# Side-chain swaps in a minibinder against a bacterial histidine kinase

The target is a bacterial histidine kinase, possibly a single domain of it: MATIDLYDLRARLNCDEILICFAGPFSHSIIEELGTAVRHYLEEEQVARTSLMNVFAVFVEQAQNVKNYTARKVAQSPGTSQYNSSIVVIGRSGDSYLVASGNVVECADIAPVMARIEQLNGLDRQELKALYKEQLRRSPAPGRGAGLGLIDMARNVSAPLEASLREIDDKTCFFSLKALI

The starting minibinder: MERRSLLLEALIFKFERFLEALDGESDDTPEELIEIFLRWYGPFFYGRDDGEYDARFLEEFREAAIEIIRR

Backbone model:
């Protein structure tokens, strides 16, 4: 039986200036309510509208990716709960905002995503714009936002996207994505 | 005043960024641009589990998108 230490948890959240942390399965309504809370906070901080909308857009992108991936994996293997262990974090980092997410993935599923992120991090704004237009000429795969959504995030961040993997077992990893806006 | 859902506002913002990226260099009609955009972004935002809410959500998006293009 796990016992939570709220003092220690708060200290870790404060150290990284985390404003919102949600751990659990995502739903449309959860994403909506979390976004609404972030909006209220940022409006009280008098954040510029464009920055506020970039934070929202990146938050929605990451949360929807987690929701969609998890739903797909659960449908493929009914009764597994490991894919419901997801997290999203919104915080402040200096003059930027941090939007980060993490979820359990099959390691093989994420390798192309890791390669794509590395590619995008090597591109300047004009190259990203060109890649975006090129991608629009292709036919999207239903239920897949990873190709275009990653480009959107790369176009909205102030620093390279930070992606990482942590092996859980020989086939599953914990994928983390951090965006600074 | 009625407030739009966060997801609708985010989708509208992404549409503005989509138009910005095209930089006026498209021969597509406004309706064609909206359908191209929704082909890529629509399923992503209205979720596969809820199907039915999506008609009203998408109609509100289309109305907003037309206003944006008219500017």
């Amino acid at each position: 039986m796990a016992t939570i230490d709220l003092y220690d948890l708060r200290a870790r959240l404060n150290c990284d200036e985390i404003l919102i942390c949600f751990a659990g399965p995502f739903s449309h309504s959860i994403i909506e309510e979390l976004g609404t809370a972030v909006r209220h906070y940022l409006e009280e901080e008098q954040v510029a509208r464009t920055s506020l909308m970039n934070v929202f857009a990146v938050f929605v992108e990451q949360a929807q990716n987690v929701k969609n991936y998890t739903a797909r994996k659960v449908a493929q293997s009914p009764g597994t709960s490991q894919y419901n262990s997801s997290i999203v974090v919104i915080g402040r980092s200096g003059d930027s905002y941090l939007v980060a997410s993490g979820n359990v993935v099959e390691c093989a599923d994420i390798a192309p995503v890791m390669a794509r992120i590395e590619q995008l991090n090597g591109l300047d704004r004009q190259e990203l714009k060109a890649l975006y237009k090129e991608q629009l000429r292709r036919s999207p795969a239903p239920g897949r936002g990873a190709g275009l959504g990653l480009i959107d995030m790369a176009r909205n961040v102030s620093a390279p996207l930070e992606a990482s993997l942590r092996e859980i077992d020989d086939k599953t990893c914990f994928f983390s994505l951090k965006a600074l806006i | 005043m009625e407030r739009r859902s966060l997801l609708l506002e985010a989708l509208i913002f992404k549409f503005e960024r989509f138009l910005e990226a095209l930089d006026g260099e498209s021969d597509d009609t406004p309706e064609e641009l909206i359908e191209i955009f929704l082909r890529w972004y629509g399923p992503f935002f209205y979720g596969r589990d809820d199907g039915e809410y999506d008609a009203r959500f998408l109609e509100e998006f289309r109305e907003a998108a037309i206003e944006i293009i008219r500017r």

All structures here are computed rather than measured, so read every effect on binding as a prediction.

1. What is the call on valine in place of the binder's Ala10: keep, cut, or indifferent? Prediction: Keep; binding improves. Alanine, in the first helix, only grazes the target's Met53 and Val60, whereas valine rests against Phe56, Ala57 and Val60. Its branched side chain probably fills spare room on this hydrophobic patch. The binder's Arg3 also gains a salt bridge to target Glu43. This variant becomes the parent, the design on which further swaps are made.

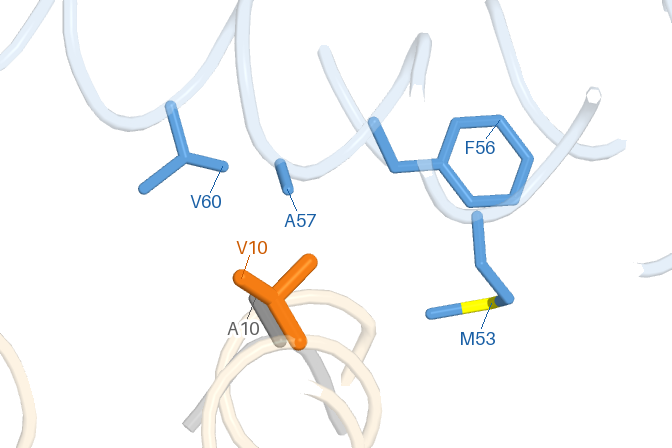
Valine (orange) in place of Ala10 (gray), with the target's Met53, Phe56, Ala57 and Val60 in blue. Throughout, dashed lines are the polar contacts of just the one model drawn; the text goes by what most predictions agree on, which may be fewer bonds.

2. Can glycine in place of the binder's Phe13 be regarded as beneficial for engaging the target? Prediction: No, it is detrimental. The parent's ring reaches from the first helix to cover target Met53, Asn54 and Ala57, while glycine holds no lasting contact. Lost packing is the likely cost, and glycine may also loosen the helix. Phe13 stays.

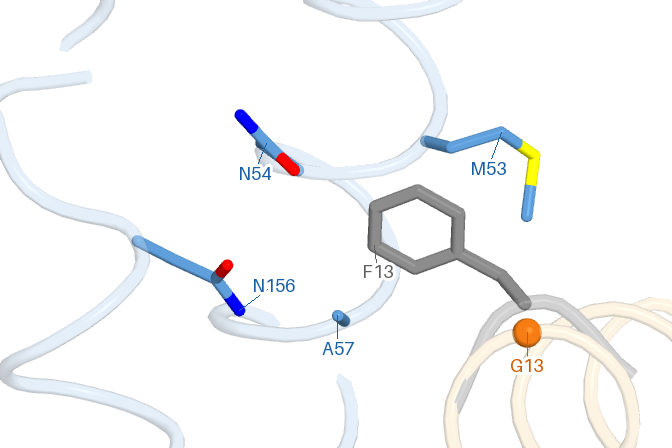
Glycine in place of Phe13, with the target's Met53, Asn54, Ala57 and Asn156.

3. What happens to binding with serine in place of the binder's Leu22 and glutamine in place of Asp49? Prediction: Decline. Leu22, in the first helix, only brushes target Lys133 and Leu136, but the loop residue Asp49 lies against target Ser27 and His28 and hydrogen-bonds to His28 and Ser29. Neither replacement keeps a stable contact. The lost hydrogen bonds may matter most, though the two effects cannot be separated. Both swaps are dropped.

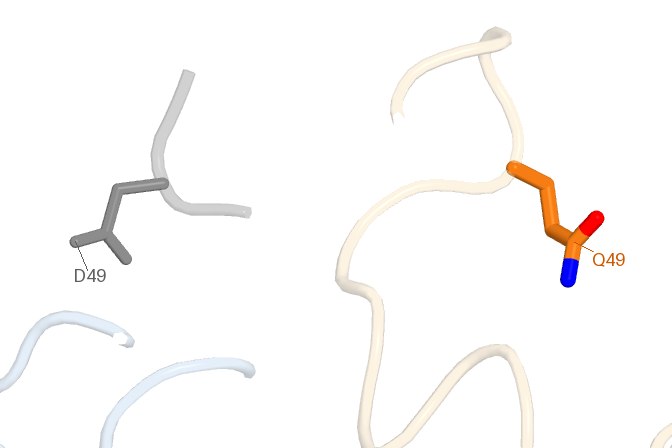
Glutamine in place of Asp49, with the old binder overlaid on the new pose and no target residue near enough to draw.

4. With phenylalanine in place of Leu6 and proline in place of Gly47, is the binder a weaker or stronger partner? Prediction: Stronger, it appears. In the first helix, Phe6 retains leucine's contacts with target Glu32, Gly35, Arg39 and Phe56 and extends to Phe59 and Val60. In the loop, Pro47 leans on target His28, replacing glycine's backbone hydrogen bond. Fuller hydrophobic packing, a stiffer loop or both could be responsible. Both swaps join the parent.

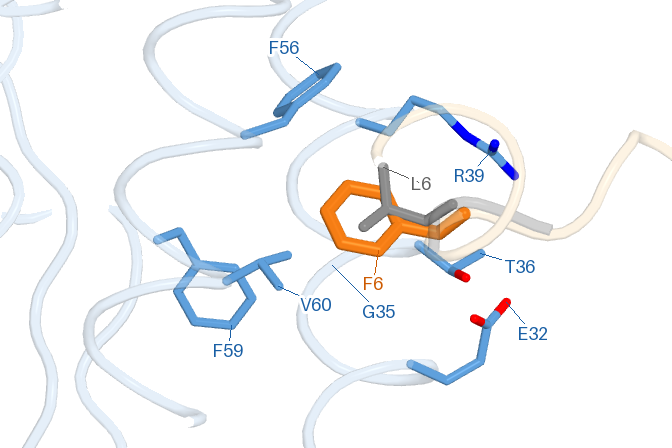
Phenylalanine in place of Leu6, with target residues including Gly35, Phe56, Phe59 and Val60.

5. Are histidine in place of the binder's Trp40 and leucine in place of Phe44 likely to hurt the interaction? Prediction: No, it probably stays the same. Both sit in the second helix. Histidine gives up tryptophan's packing with target Gln135 and Ser139 but hydrogen-bonds to the backbone of Leu136 and Arg138, perhaps an even trade. Leu44 keeps the backbone hydrogen bond to target Gln64 and loses touch with Asn68. The parent is unchanged.

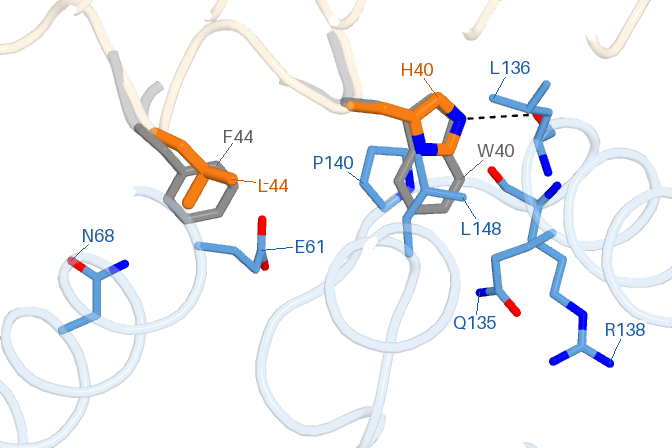
Histidine in place of Trp40 and leucine in place of Phe44, with target residues including Asn68, Leu136, Arg138 and Pro140.

6. Keep, cut, or indifferent: phenylalanine in place of the binder's Leu7, with glutamine in place of Arg17? Prediction: Indifferent; binding is flat. Both are first-helix positions. Phe7 adds contact with target Ile31, but binder positions 6 and 7 lose their backbone hydrogen bonds to target Glu32. Gln17 preserves the hydrogen bond to target Asn156 and removes a positive charge near Arg155. Gains and losses may cancel, and neither swap is adopted.

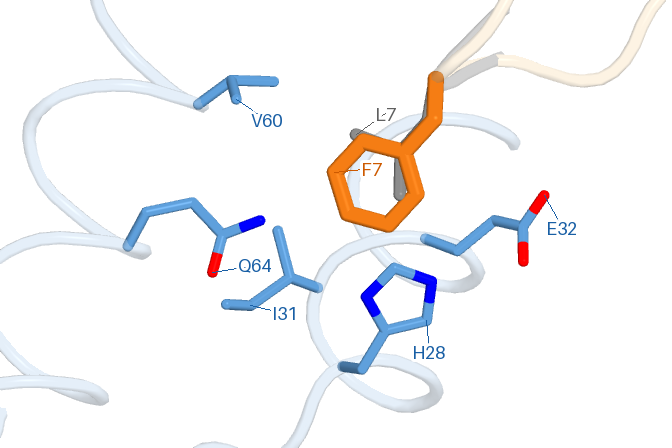
Phenylalanine in place of Leu7, with the target's His28, Ile31, Glu32, Val60 and Gln64.

7. Can alanine in place of the binder's Phe6, with glutamate in place of Ala21, be considered beneficial? Prediction: No, the pair is detrimental. Alanine falls short of target Arg39, Phe59 and Val60, all of which the ring reaches. Farther along the first helix, Glu21 stays against target Tyr132 and gains a salt bridge to Arg155. The emptied space at position 6 plausibly outweighs that bridge, and the parent stands.

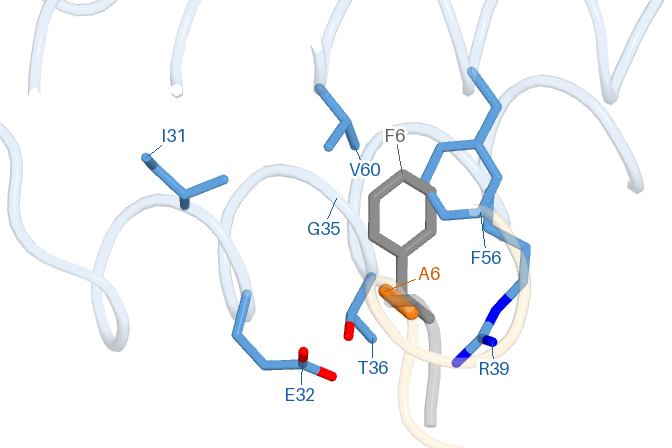
Alanine in place of Phe6, with target residues including Gly35, Arg39, Phe56 and Val60.

8. What verdict describes the binding consequence of methionine in place of the binder's Phe6 and tryptophan in place of Phe13? Prediction: Decline. Methionine preserves most of the ring's contacts, though not the one with target Arg39. Trp13 holds target Met53 but loses Asn54 and Ala57. The larger ring may fit poorly, or flexible methionine may pack less firmly. Both phenylalanines remain.

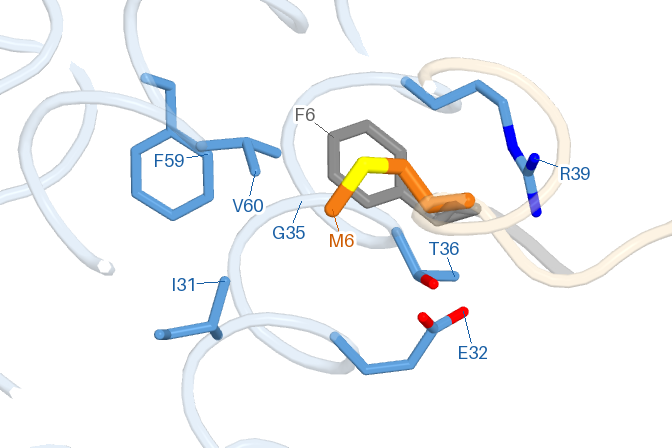
Methionine in place of Phe6, with target residues including Glu32, Arg39, Phe59 and Val60.

9. Is the binder a weaker or stronger partner with serine in place of Val10 and tryptophan in place of Tyr41? Prediction: Weaker, it appears. Small, polar serine merely skims the hydrophobic patch that valine occupies. In the second helix, Trp41 still lies against target Leu148 and Asp152 but lacks tyrosine's hydrogen bonds to Tyr132 and Asp152. Either loss could explain the result, and neither swap is kept.

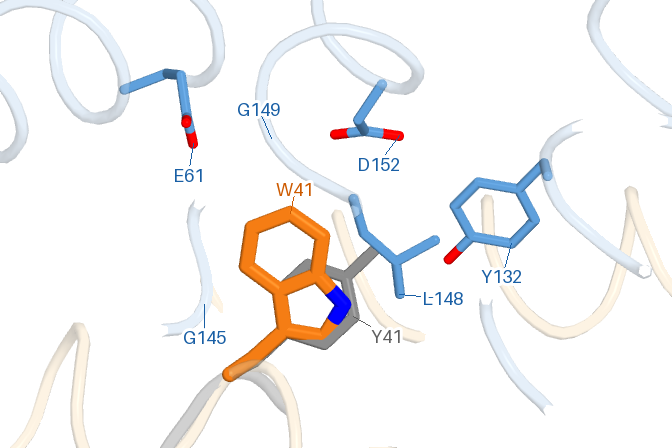
Tryptophan in place of Tyr41, with target residues including Tyr132, Leu148, Gly149 and Asp152.

10. Could you tell me whether tryptophan in place of the binder's Phe6, with proline in place of Glu25, is likely to hurt the interaction? Prediction: Yes, it likely does. Trp6 adds contacts with target Ile31 and Thr36, but its neighbor Leu7 loses target His28 and the backbone hydrogen bond to Glu32, which suggests crowding. Pro25 gives up a faint contact with target Lys133 and may also constrain its loop unfavorably. The parent is retained.

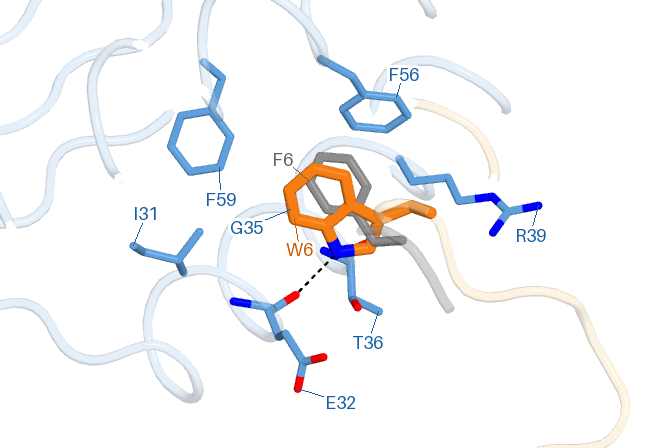
Tryptophan in place of Phe6, with target residues including Ile31, Glu32, Thr36 and Phe56.

11. What is the call on glutamate in place of the binder's Arg39 and leucine in place of Phe45: keep, cut, or indifferent? Prediction: Indifferent; binding is flat. Position 39, in the second helix, loses most of its contact with target Pro140. In the loop, Leu45 lets go of target Val60 and only grazes His28. These contacts may be minor, or offset by new packing of binder Phe44 against target Gln64. Neither swap goes forward.

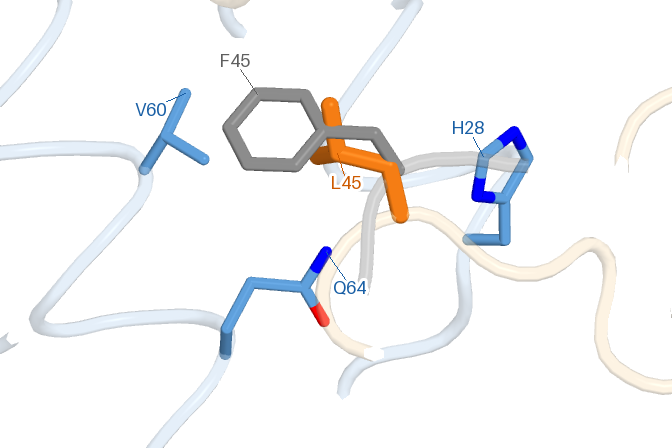
Leucine in place of Phe45, with the target's His28, Val60 and Gln64.

12. Can leucine in place of the binder's Val10 be regarded as beneficial? Prediction: No, it is detrimental. Leucine adds target Met53 to valine's contacts, but binder Phe6 loses its packing with target Arg39 and Phe59 and its backbone hydrogen bond to Glu32. The longer side chain seems to unseat the ring one helical turn away. Val10 stays.

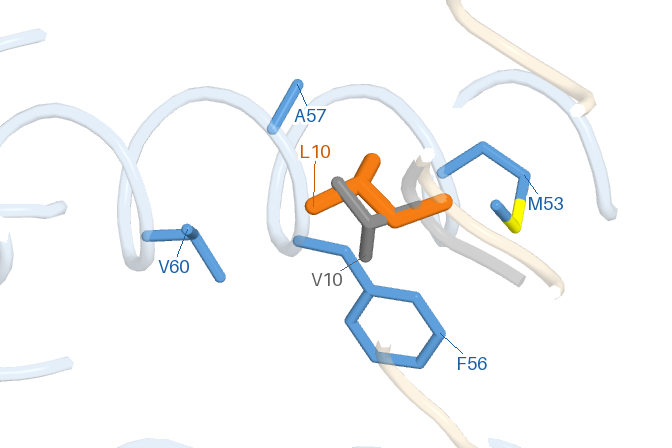
Leucine in place of Val10, with the target's Met53, Phe56, Ala57 and Val60.

13. What is the effect on binding of leucine in place of the binder's Phe44, on its own? Prediction: None. Contact with target Asn68 disappears while the backbone hydrogen bond to Gln64 survives, as in variant 5. The aromatic ring therefore looks dispensable here, although the parent keeps it.

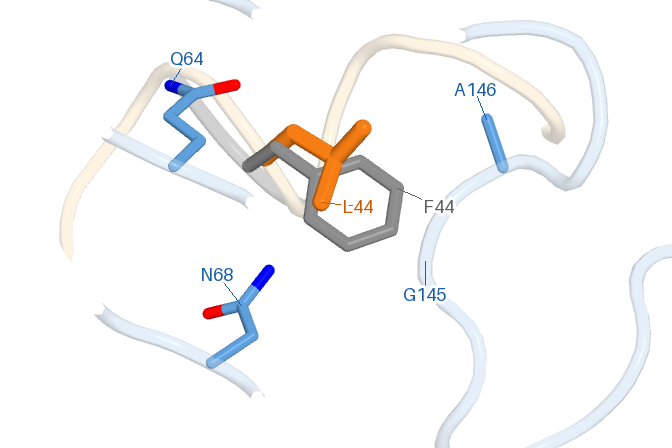
Leucine in place of Phe44, with the target's Gln64, Asn68, Gly145 and Ala146.

14. Does glutamate in place of Arg48 make the binder a weaker or stronger partner? Prediction: Apparently neither. This loop position has no persistent contact with the target before or after, which probably explains why reversing its charge matters so little. The parent carries on unchanged.

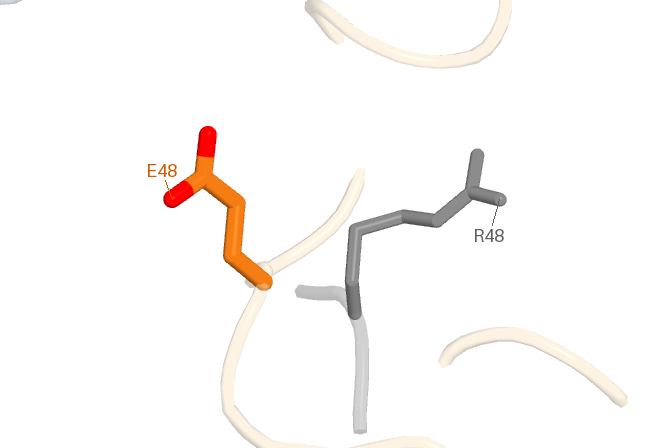
Glutamate in place of Arg48, with no target residue close enough to show.

15. Is glutamine in place of the binder's Arg17, by itself, likely to hurt the interaction? Prediction: No, it probably stays the same. Both side chains hydrogen-bond to target Asn156. Glutamine removes the like charge beside target Arg155 without evident benefit, so that repulsion may be mild. Arg17 remains.

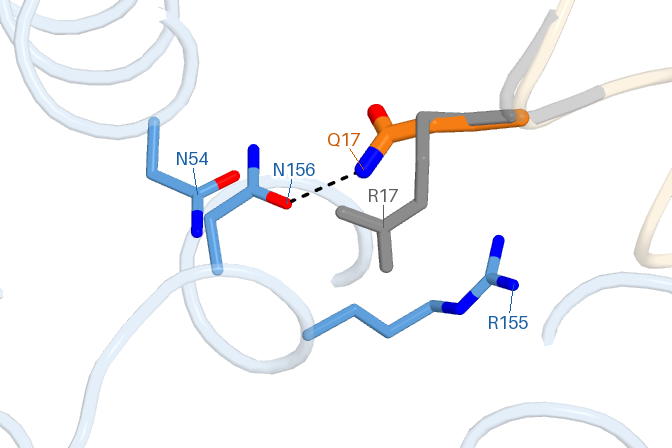
Glutamine in place of Arg17, with the target's Asn54, Arg155 and Asn156.

16. Keep, cut, or indifferent: alanine in place of the binder's Asp23? Prediction: Indifferent; binding is flat. The loop aspartate forms a salt bridge with target Lys129, and alanine offers nothing in its place. Salt bridges open to water often contribute little, which may be the case here. The swap is not adopted.

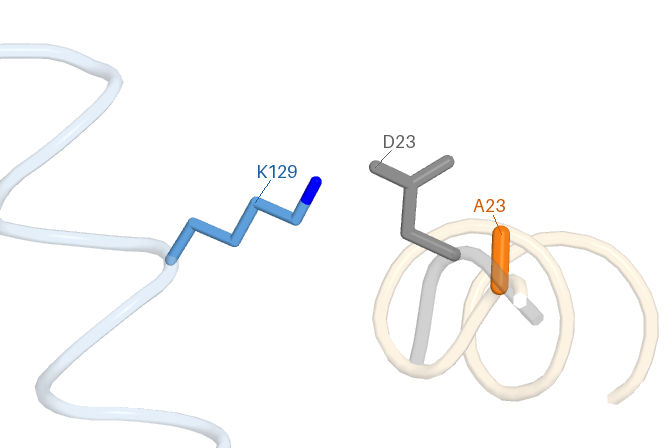
Alanine in place of Asp23, with the target's Lys129.

The best design is variant 4, which carries Phe6, Val10 and Pro47. Its interface is modeled with confidence, and it is predicted to be a far better binder than the starting design.

Its sequence: MERRSFLLEVLIFKFERFLEALDGESDDTPEELIEIFLRWYGPFFYPRDDGEYDARFLEEFREAAIEIIRR

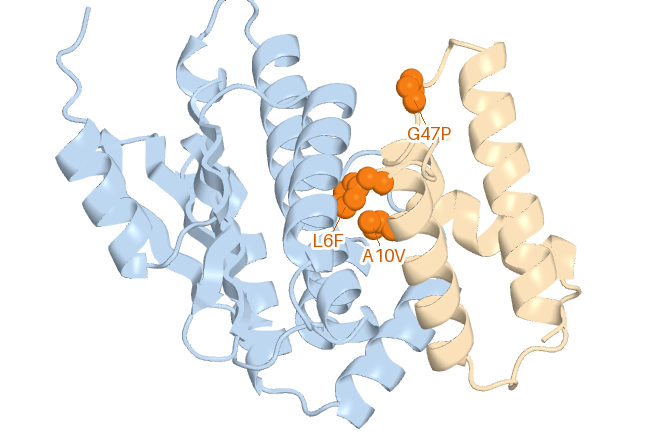
The whole final complex, with the target pale blue, the binder pale orange and the changed side chains Phe6, Val10 and Pro47 as orange spheres.

For this target, the predictions favor closely sized hydrophobic side chains along the binder's first helix: phenylalanine at 6 against target Phe56, Phe59 and Val60, valine at 10 beside it, and phenylalanine at 13 over target Met53, Asn54 and Ala57. They also favor the hydrogen-bonding Tyr41 and Asp49 and the loop's Pro47 on the binder, though the evidence for these, as for position 6, comes only from paired swaps. Binder positions 7, 17, 23, 39, 40, 44, 45 and 48 appear to tolerate the replacements tried. The predictions argue against stripping side chains from the hydrophobic patch, and equally against oversized ones, such as leucine at 10, that touch more of the target at a neighbor's expense.